The target is a putative ecdysteroid-regulated 16 kDa protein from sand flies (Phlebotominae): MKNLLLPLFTATLIVAVRSDYANIFRDCGSKAGSFSKVEVTNCDPNHPPCILKRNTNATICIEFTPNVECGEITAVVHGDLMGVSVPFPISNPNACTSAGVDCPVKPGTTYRYTATLPVLKSYPKVKVDVKWELKDSHNNDIVCVIIPAKVD

The starting design was a 64-residue minibinder: MMTEEQVKKHREFLKERGLDDPRIIEVIKKIPAEEDDIVHMIMAPAQTPEIALEHLEKLLKKVQ

Computed backbone of the complex, before any changes:
Amino acid sequence: MKNLLLPLFTATLIVAVRSDYANIFRDCGSKAGSFSKVEVTNCDPNHPPCILKRNTNATICIEFTPNVECGEITAVVHGDLMGVSVPFPISNPNACTSAGVDCPVKPGTTYRYTATLPVLKSYPKVKVDVKWELKDSHNNDIVCVIIPAKVD
Amino acid sequence: MMTEEQVKKHREFLKERGLDDPRIIEVIKKIPAEEDDIVHMIMAPAQTPEIALEHLEKLLKKVQ
């Protein structure tokens, strides 16, 4: 009798597969927190990749919930180009200042981080996986998110 | 392998940014021609010849 209910656990797998396929923003190691929503300029999550238009600034917004109290949060951005991780500078690496986050952050509270990524006129049309990290003062990732993108 | 025209284009890009270094050019020559745009994008954020060289060497290892 109890073993005949194992098919119900199979139904749970069906739900998980459905939700994962619709979400293009992949977690890459958010250990000191989690993220719940990612918004990117010209990005429809049902039609990947996100389009990074040259000669513009792309805006990213991340809703995240830390699991630690932290007074210092540093944003670090890399582009993955055929498995080569290349750092991309951003104008404001301090997530606690002018980024919509009121530090110190509290565990369990949801915050909304906003930043820009310049997309230079000189960039070629390439696919790039953008890795966006929000790091605590111990260099642990509160957020690590991969954003599949294409420069256009 | 990169064509002479592609190498010339990359050399001109590096010269405009003050990053023209023979070591970088020699690595670029060994990279397959279809990776031309990836080479450009790797070099675009580089602030020193050593940074460009490091990442291009990583690319070369992955495409060999």

The site was a largely hydrophobic patch on the target. Strands supplied Leu81, Val84, Val86, Pro87, Val126 and Val151, while loops supplied Met82, Gly83, Phe88, Pro89 and Ser122 through Lys125. Throughout, residues numbered above 64 are the target's, and the rest are the binder's.

At the start, the binder's third helix laid Ile38, Met41, Ile42, Ala44 and Pro45 across this patch, with His40 hydrogen bonded to the backbone of Ser122. Its fourth helix covered the stretch from Met82 to Pro87 using His55, Lys58, Leu59 and Lys62. All structures and binding outcomes here are a computer model's predictions, not measurements. Each mutant was made from, and compared with, the best design so far, called the parent.

Ile38Val/His55Ser/Lys58Gln was predicted to boost binding and became the parent. The shorter Val38 stayed against Met82 but no longer reached Leu81 or Val126. Ser55 traded histidine's contacts with Val84, Val86 and Pro87 for a hydrogen bond to the backbone of Ser85, and Gln58 bonded to that backbone too while still touching Val84. Neutral polar side chains suit an exposed strand backbone, which may have helped. Other contacts also moved, with Phe13 reaching Ser122 and Gln47 reaching Pro89, so no single change could take the credit.

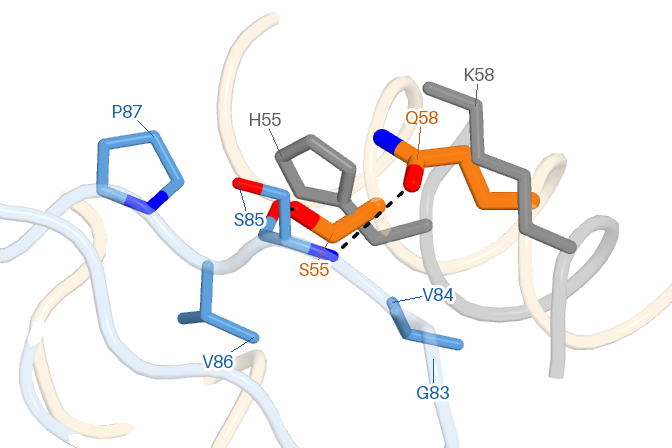
His55Ser and Lys58Gln beside target Gly83 through Pro87, with old side chains in gray, new ones in orange and target residues in blue. These views use one predicted model apiece and draw its polar contacts as dashes; only those that persist from model to model count as bonds in the text.

Met41Pro/Leu59Phe had a strongly negative predicted effect. In the parent, Met41 lay among Leu81, Phe88, Tyr123, Pro124 and Val126, and Leu59 rested on Val84. The mutant could not be placed reliably on the target. Proline within a helix removes a backbone hydrogen bond and lacks methionine's reach, making it a plausible cause, though the bulkier Phe59 may have contributed.

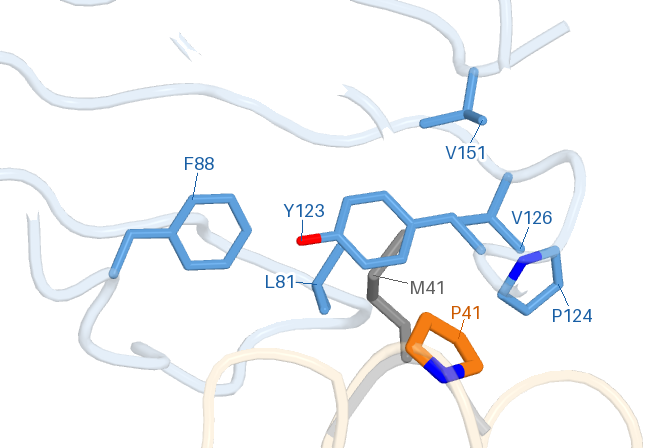
Met41Pro among target Leu81, Phe88, Tyr123, Pro124 and Val126.

Met43Ile/Ser55Asn was predicted to diminish binding sharply. Position 43 had no lasting contact with the target as either residue. Asn55 leaned on Val84 instead of bonding to Ser85, while Gln58 lost its own bond to Ser85 and Gln47 left Pro89. That points tentatively to position 55, where the longer side chain may have fitted poorly beside the strand.

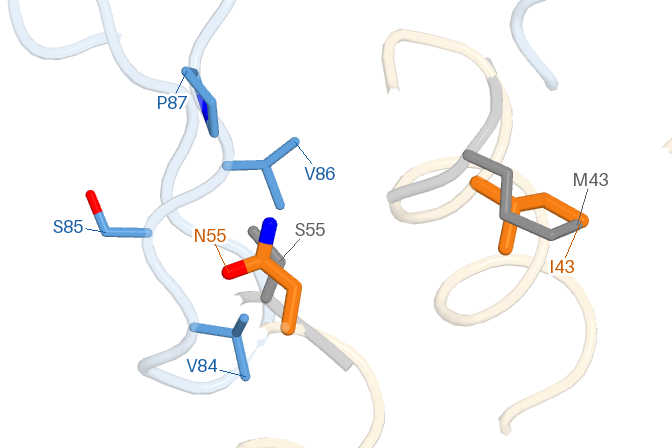
Ser55Asn and Met43Ile, shown with target Val84, Ser85, Val86 and Pro87.

Pro45Val was predicted to stabilize the complex, and it was carried forward. Valine kept proline's contacts with Phe88 and Tyr123 and added Val86. A branched hydrocarbon probably filled this partly aromatic corner better, and it also restored a backbone NH to the helix. Both hydrogen bonds to Ser85 disappeared, so they were apparently dispensable.

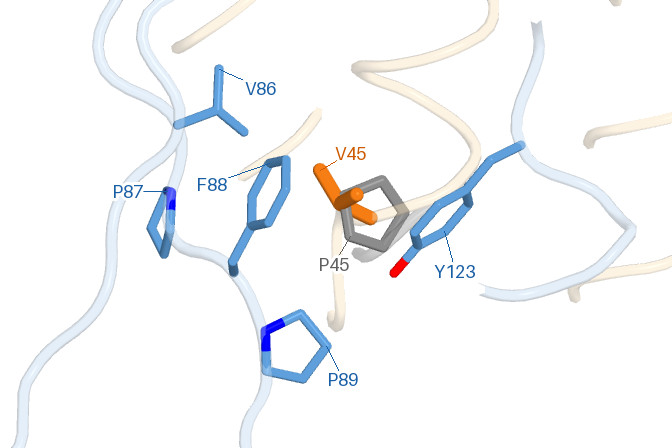
Pro45Val next to target Val86, Phe88 and Tyr123.

For Glu35Pro/Met41Ala/Gln47Gly, the predicted effect was large and negative. Ala41 retained Leu81 and Val126 but fell short of Phe88, Tyr123 and Pro124, and the bond from His40 to Ser122 was lost. The two loop changes removed faint contacts, Glu35 with Met82 and Gln47 with Pro89. An underfilled hydrophobic pocket at position 41 was the likeliest explanation, although this mutant did not isolate it.

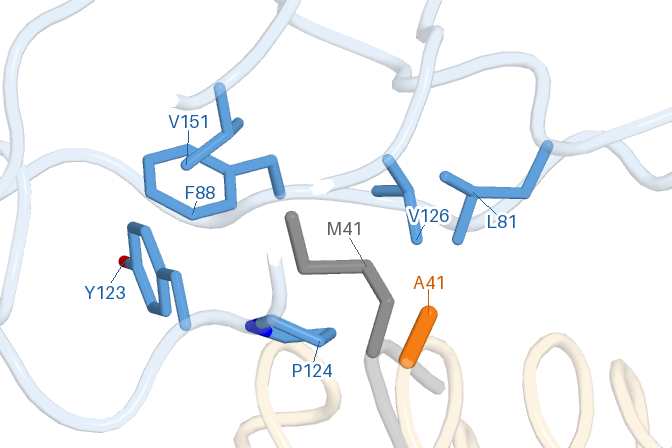
Met41Ala with target Leu81, Phe88, Tyr123, Pro124 and Val126.

Met41Asn/Gln58Tyr/Lys62His was predicted to destabilize the complex severely. Asn41 only grazed Leu81, Met82, Pro124 and Val126. Tyr58 stayed on Val84, but His62 gave up lysine's contacts with Gly83 and Val84. The binder shifted, and His40 came away from Ser122 and Pro124. A short polar amide is costly to bury among hydrocarbons, which could account for much of the loss.

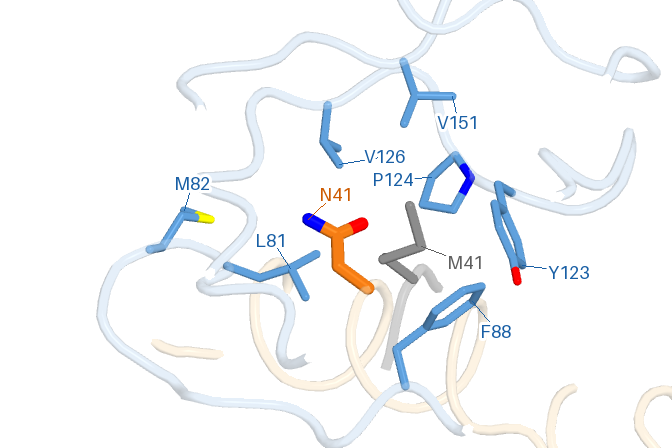
Met41Asn amid target Leu81, Met82, Phe88, Tyr123, Pro124 and Val126.

Met43Ile/Leu59Val had a positive predicted effect, so both changes entered the parent. Val59 touched Met82 and Val84 just as leucine had, and Ile43 remained off the interface. The contact with Val86 passed from Val45 to Ile42. These small differences did not explain the gain. However, Ile43 was acceptable here, which added to the suspicion that Asn55 had caused the earlier drop.

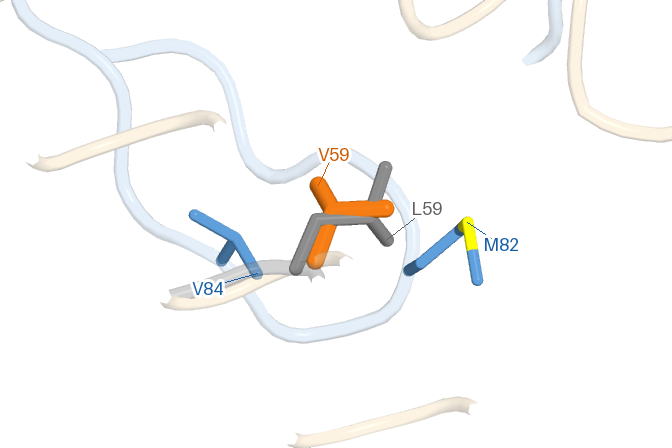
Leu59Val beside target Met82 and Val84.

Met41Ile/Gln58Ile was predicted to diminish binding. Ile41 lost Tyr123 and picked up Met82, while Ile58 remained against Val84. The binder settled into a shifted position, gaining contacts at Pro89 but losing the bond from His40 to Ser122, along with the contacts of Glu35 with Met82 and Asp37 with Pro124. Isoleucine is hydrophobic but shorter and stiffer than methionine, so shape may have mattered as well as greasiness.

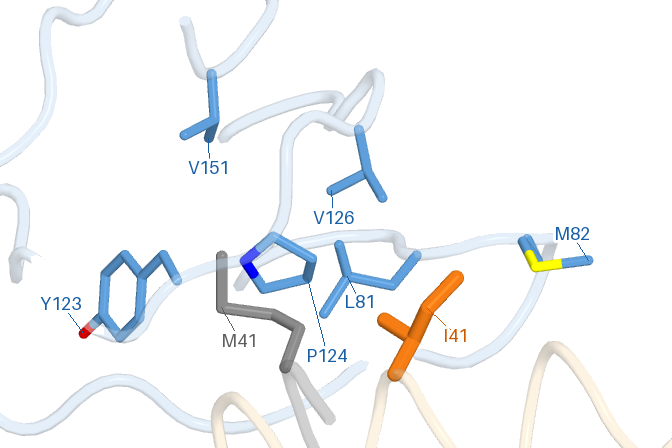
Met41Ile with target Leu81, Met82, Tyr123, Pro124 and Val126.

With Gln47Gly/Val59Phe/Val63Ile, the predicted effect was strongly negative. Gly47 had no side chain to offer Pro89, and Ile63 lost valine's light touch on Met82. Phe59 still met Met82 and Val84, but Glu35 and Val38 both parted from Met82. The ring may have crowded that target loop. Both mutants carrying Phe59 fared badly, though each had other changes.

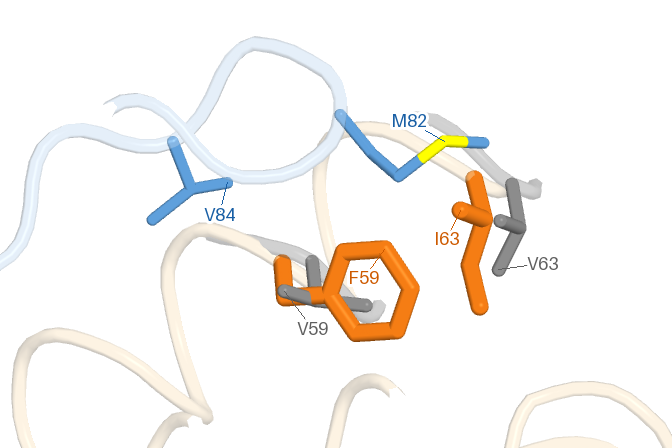
Val59Phe and Val63Ile near target Met82 and Val84.

Met41Ile/Lys62Phe was predicted to diminish binding greatly. This time Ile41 held Leu81, Tyr123 and Pro124 but missed Val126, and Phe62 lay against Met82 rather than Gly83 and Val84. Isoleucine again failed to reach everything methionine had. Replacing lysine's slender, flexible chain with a rigid ring may have added to the cost.

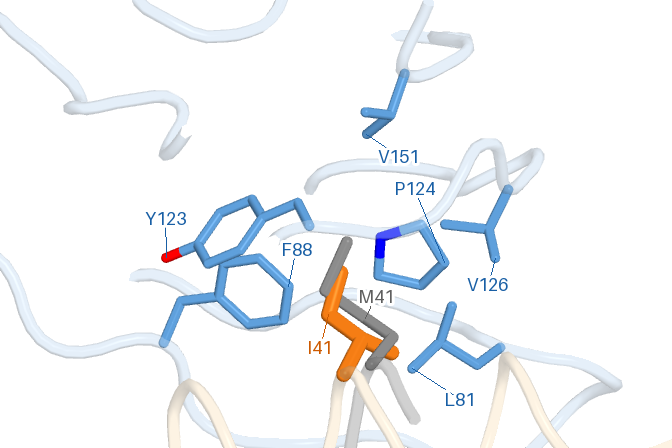
Met41Ile among target Leu81, Phe88, Tyr123, Pro124 and Val126.

Asp37Val/Val45Leu was predicted to boost binding, and this mutant took over as the parent. Val37 kept aspartate's contact with Pro124 and added Val126, putting a hydrocarbon where a charge had faced nonpolar side chains. The longer Leu45 reached Val86 as well as Phe88 and Tyr123. Both changes plausibly improved the hydrophobic fit, but their shares could not be separated.

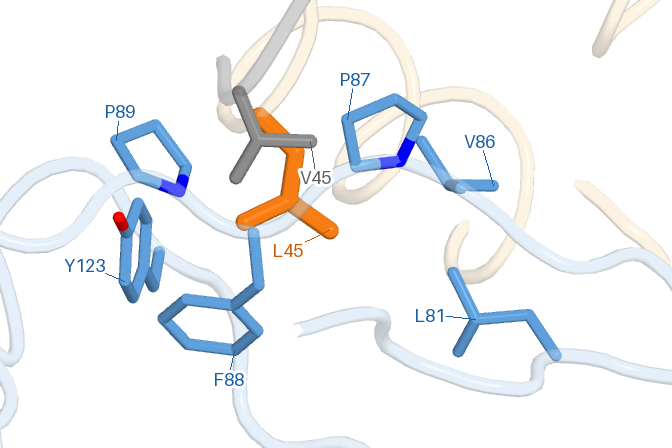
Val45Leu alongside target Leu81, Val86, Phe88 and Tyr123.

Val38Met had a negative predicted effect. Methionine kept Met82 and extended to Leu81, and Gln58 regained its bond to Ser85. In exchange, Glu35 and Val59 lost Met82, and Lys62 lost Gly83. The longer side chain seems to have gained its own contact by disturbing its neighbors' hold on the target loop.

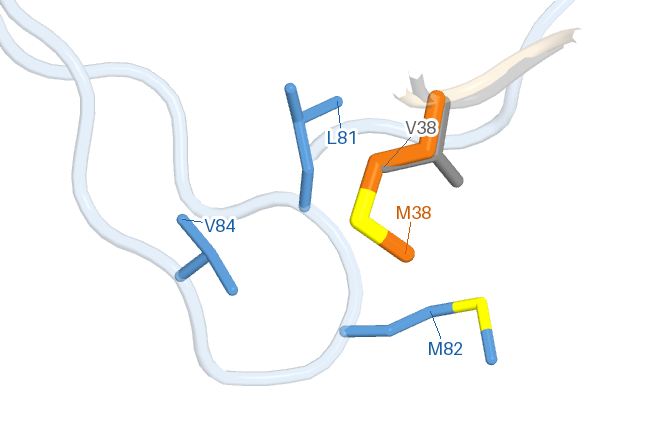
Val38Met next to target Leu81, Met82 and Val84.

Val38Arg/Lys62Phe was predicted to destabilize the complex considerably. Arg38 touched Met82 and Val84 and formed a hydrogen bond to the Met82 backbone, whereas Phe62 had no persistent contact in place of lysine's. The binder moved, pulling Val37 off Pro124 and Val126. The new bond probably could not compensate for fitting a long, charged side chain into a nonpolar spot, though Phe62 may share the blame.

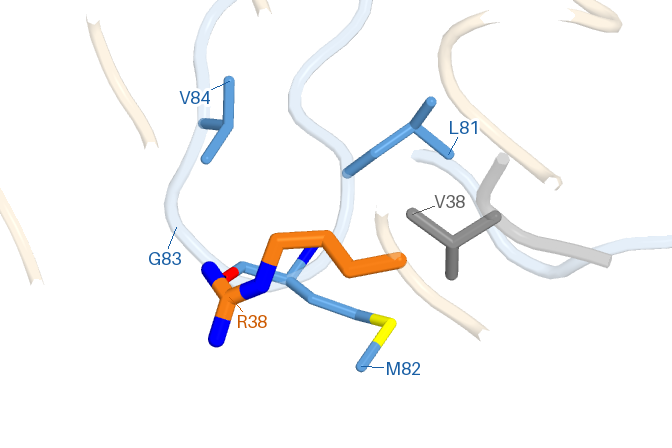
Val38Arg with target Leu81, Met82, Gly83 and Val84.

Val37Pro was predicted to leave binding essentially unchanged, and the parent kept its valine. Pro37 held on to Val126 but not Pro124. Proline is also small and nonpolar, and it is generally tolerated near the start of a helix, which may explain the neutral result.

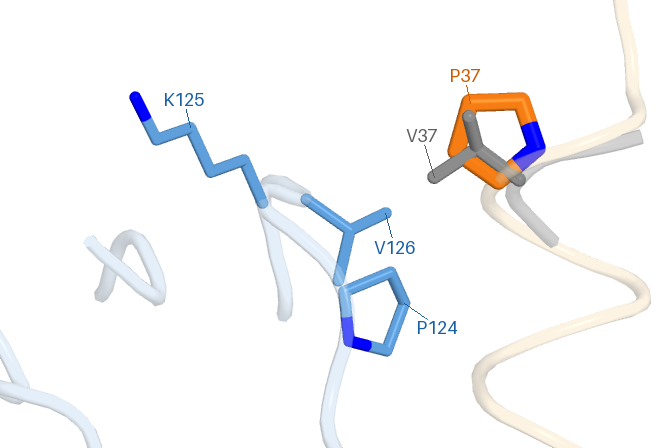
Val37Pro beside target Pro124, Lys125 and Val126.

For Glu35Trp/Val38Leu/Leu45His, the predicted effect was heavily negative. Glu35 and Val38 had both touched Met82, and Leu45 had nestled against Val86, Phe88 and Tyr123. No trustworthy bound arrangement emerged, so there were no new contacts to interpret. Extra bulk around Met82 and a polar ring in the hydrophobic corner were both possible causes.

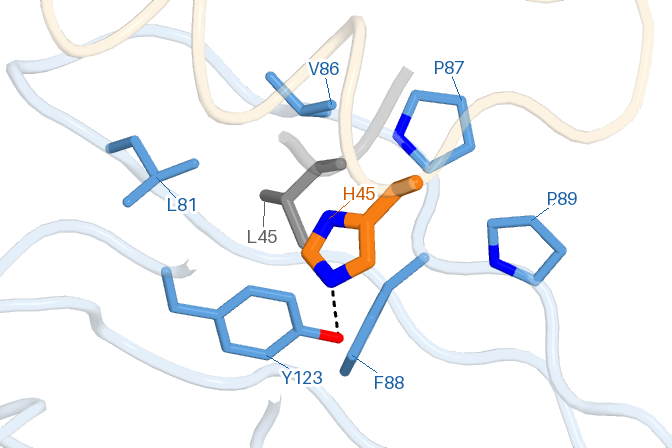
Leu45His near target Leu81, Val86, Phe88 and Tyr123.

Met41Ala, made on its own, was predicted to diminish binding steeply. Alanine touched Leu81 and Pro124 but lost Phe88, Tyr123 and Val126, and neighboring Ile42 came off Val86. Since alanine is very comfortable in a helix, the loss most likely reflected missing side-chain packing. This was the cleanest evidence for the importance of Met41.

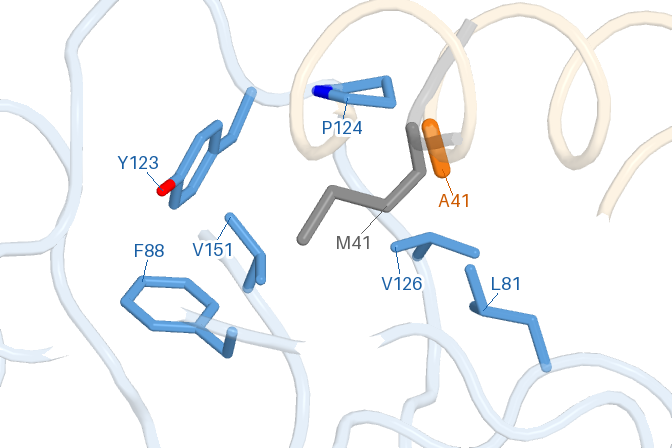
Met41Ala amid target Leu81, Phe88, Tyr123, Pro124 and Val126.

Val38Phe/Ile42Trp was predicted to destabilize the complex drastically. In the parent, these residues sat a helical turn apart, touching Met82 and Val86 respectively. The mutant's placement on the target was too uncertain to read. Two large rings on the same face may have kept the third helix from seating.

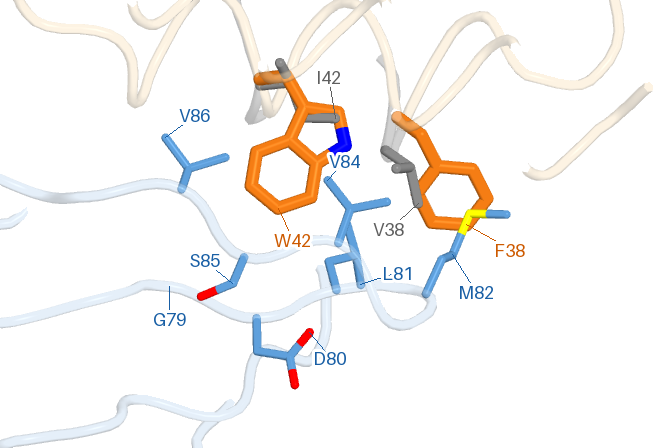
Ile42Trp and Val38Phe along the target stretch from Gly79 to Val86.

Phe13Asn/Ile42Arg had a large negative predicted effect. In the first helix, Asn13 lost phenylalanine's contact with Ser122. Arg42 left Val86 and bonded to the backbone of Ser122, with the binder docked in a different way. A charge on the hydrophobic face could have driven that rearrangement, although neither change was tested alone.

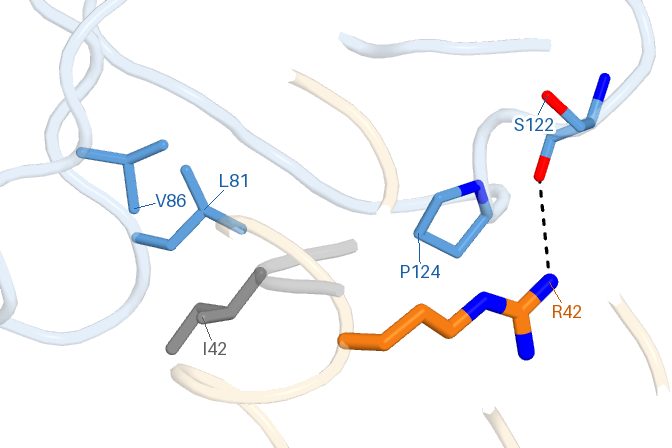
Ile42Arg with target Leu81, Val86, Ser122 and Pro124.

The best design overall was the parent that emerged from Asp37Val/Val45Leu. Relative to the start it carried Asp37Val/Ile38Val/Met43Ile/Pro45Leu/His55Ser/Lys58Gln/Leu59Val. Together these changes were predicted to boost binding greatly, and the interface was modelled with confidence.

Its sequence was: MMTEEQVKKHREFLKERGLDDPRIIEVIKKIPAEEDVVVHMIIALAQTPEIALESLEQVLKKVQ

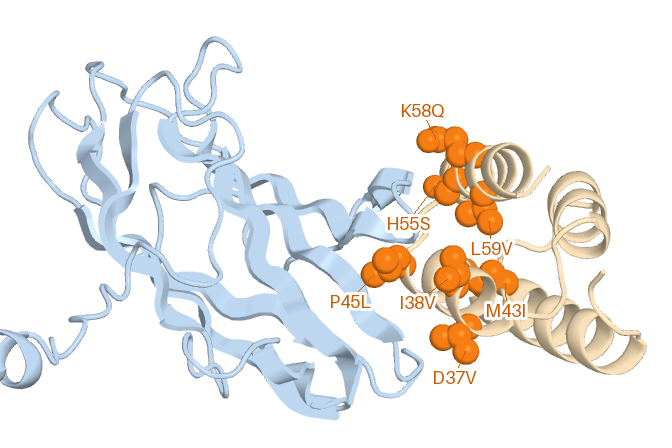
The whole final complex, with the target in pale blue, the binder in pale orange and side chains that differ from the start as orange spheres.

For this target, the predictions favored a helix with a closely fitted, nonpolar face. Its center was Met41, whose long, flexible chain spanned the target's Leu81, Phe88, Tyr123, Pro124 and Val126. Position 45 did best with an aliphatic residue such as valine or leucine against Val86, Phe88 and Tyr123. A small nonpolar residue suited position 37 near Val126, and compact valines suited positions 38 and 59 around Met82. Supporting these were Ile42 on Val86, His40 bonded to the Ser122 backbone, and Lys62 along Gly83 and Val84. Hydrogen bonds to Ser85 appeared optional.

The predictions went against shortening Met41 and against lengthening Val38. On the less direct evidence of combined changes, they also disfavored branched or polar residues at 41, arginine at 38 or 42, asparagine at 55, glycine at 47, and aromatic rings at 38, 42, 45, 59 or 62. In general, they favored side chains that filled the hydrophobic patch without displacing their neighbors' contacts.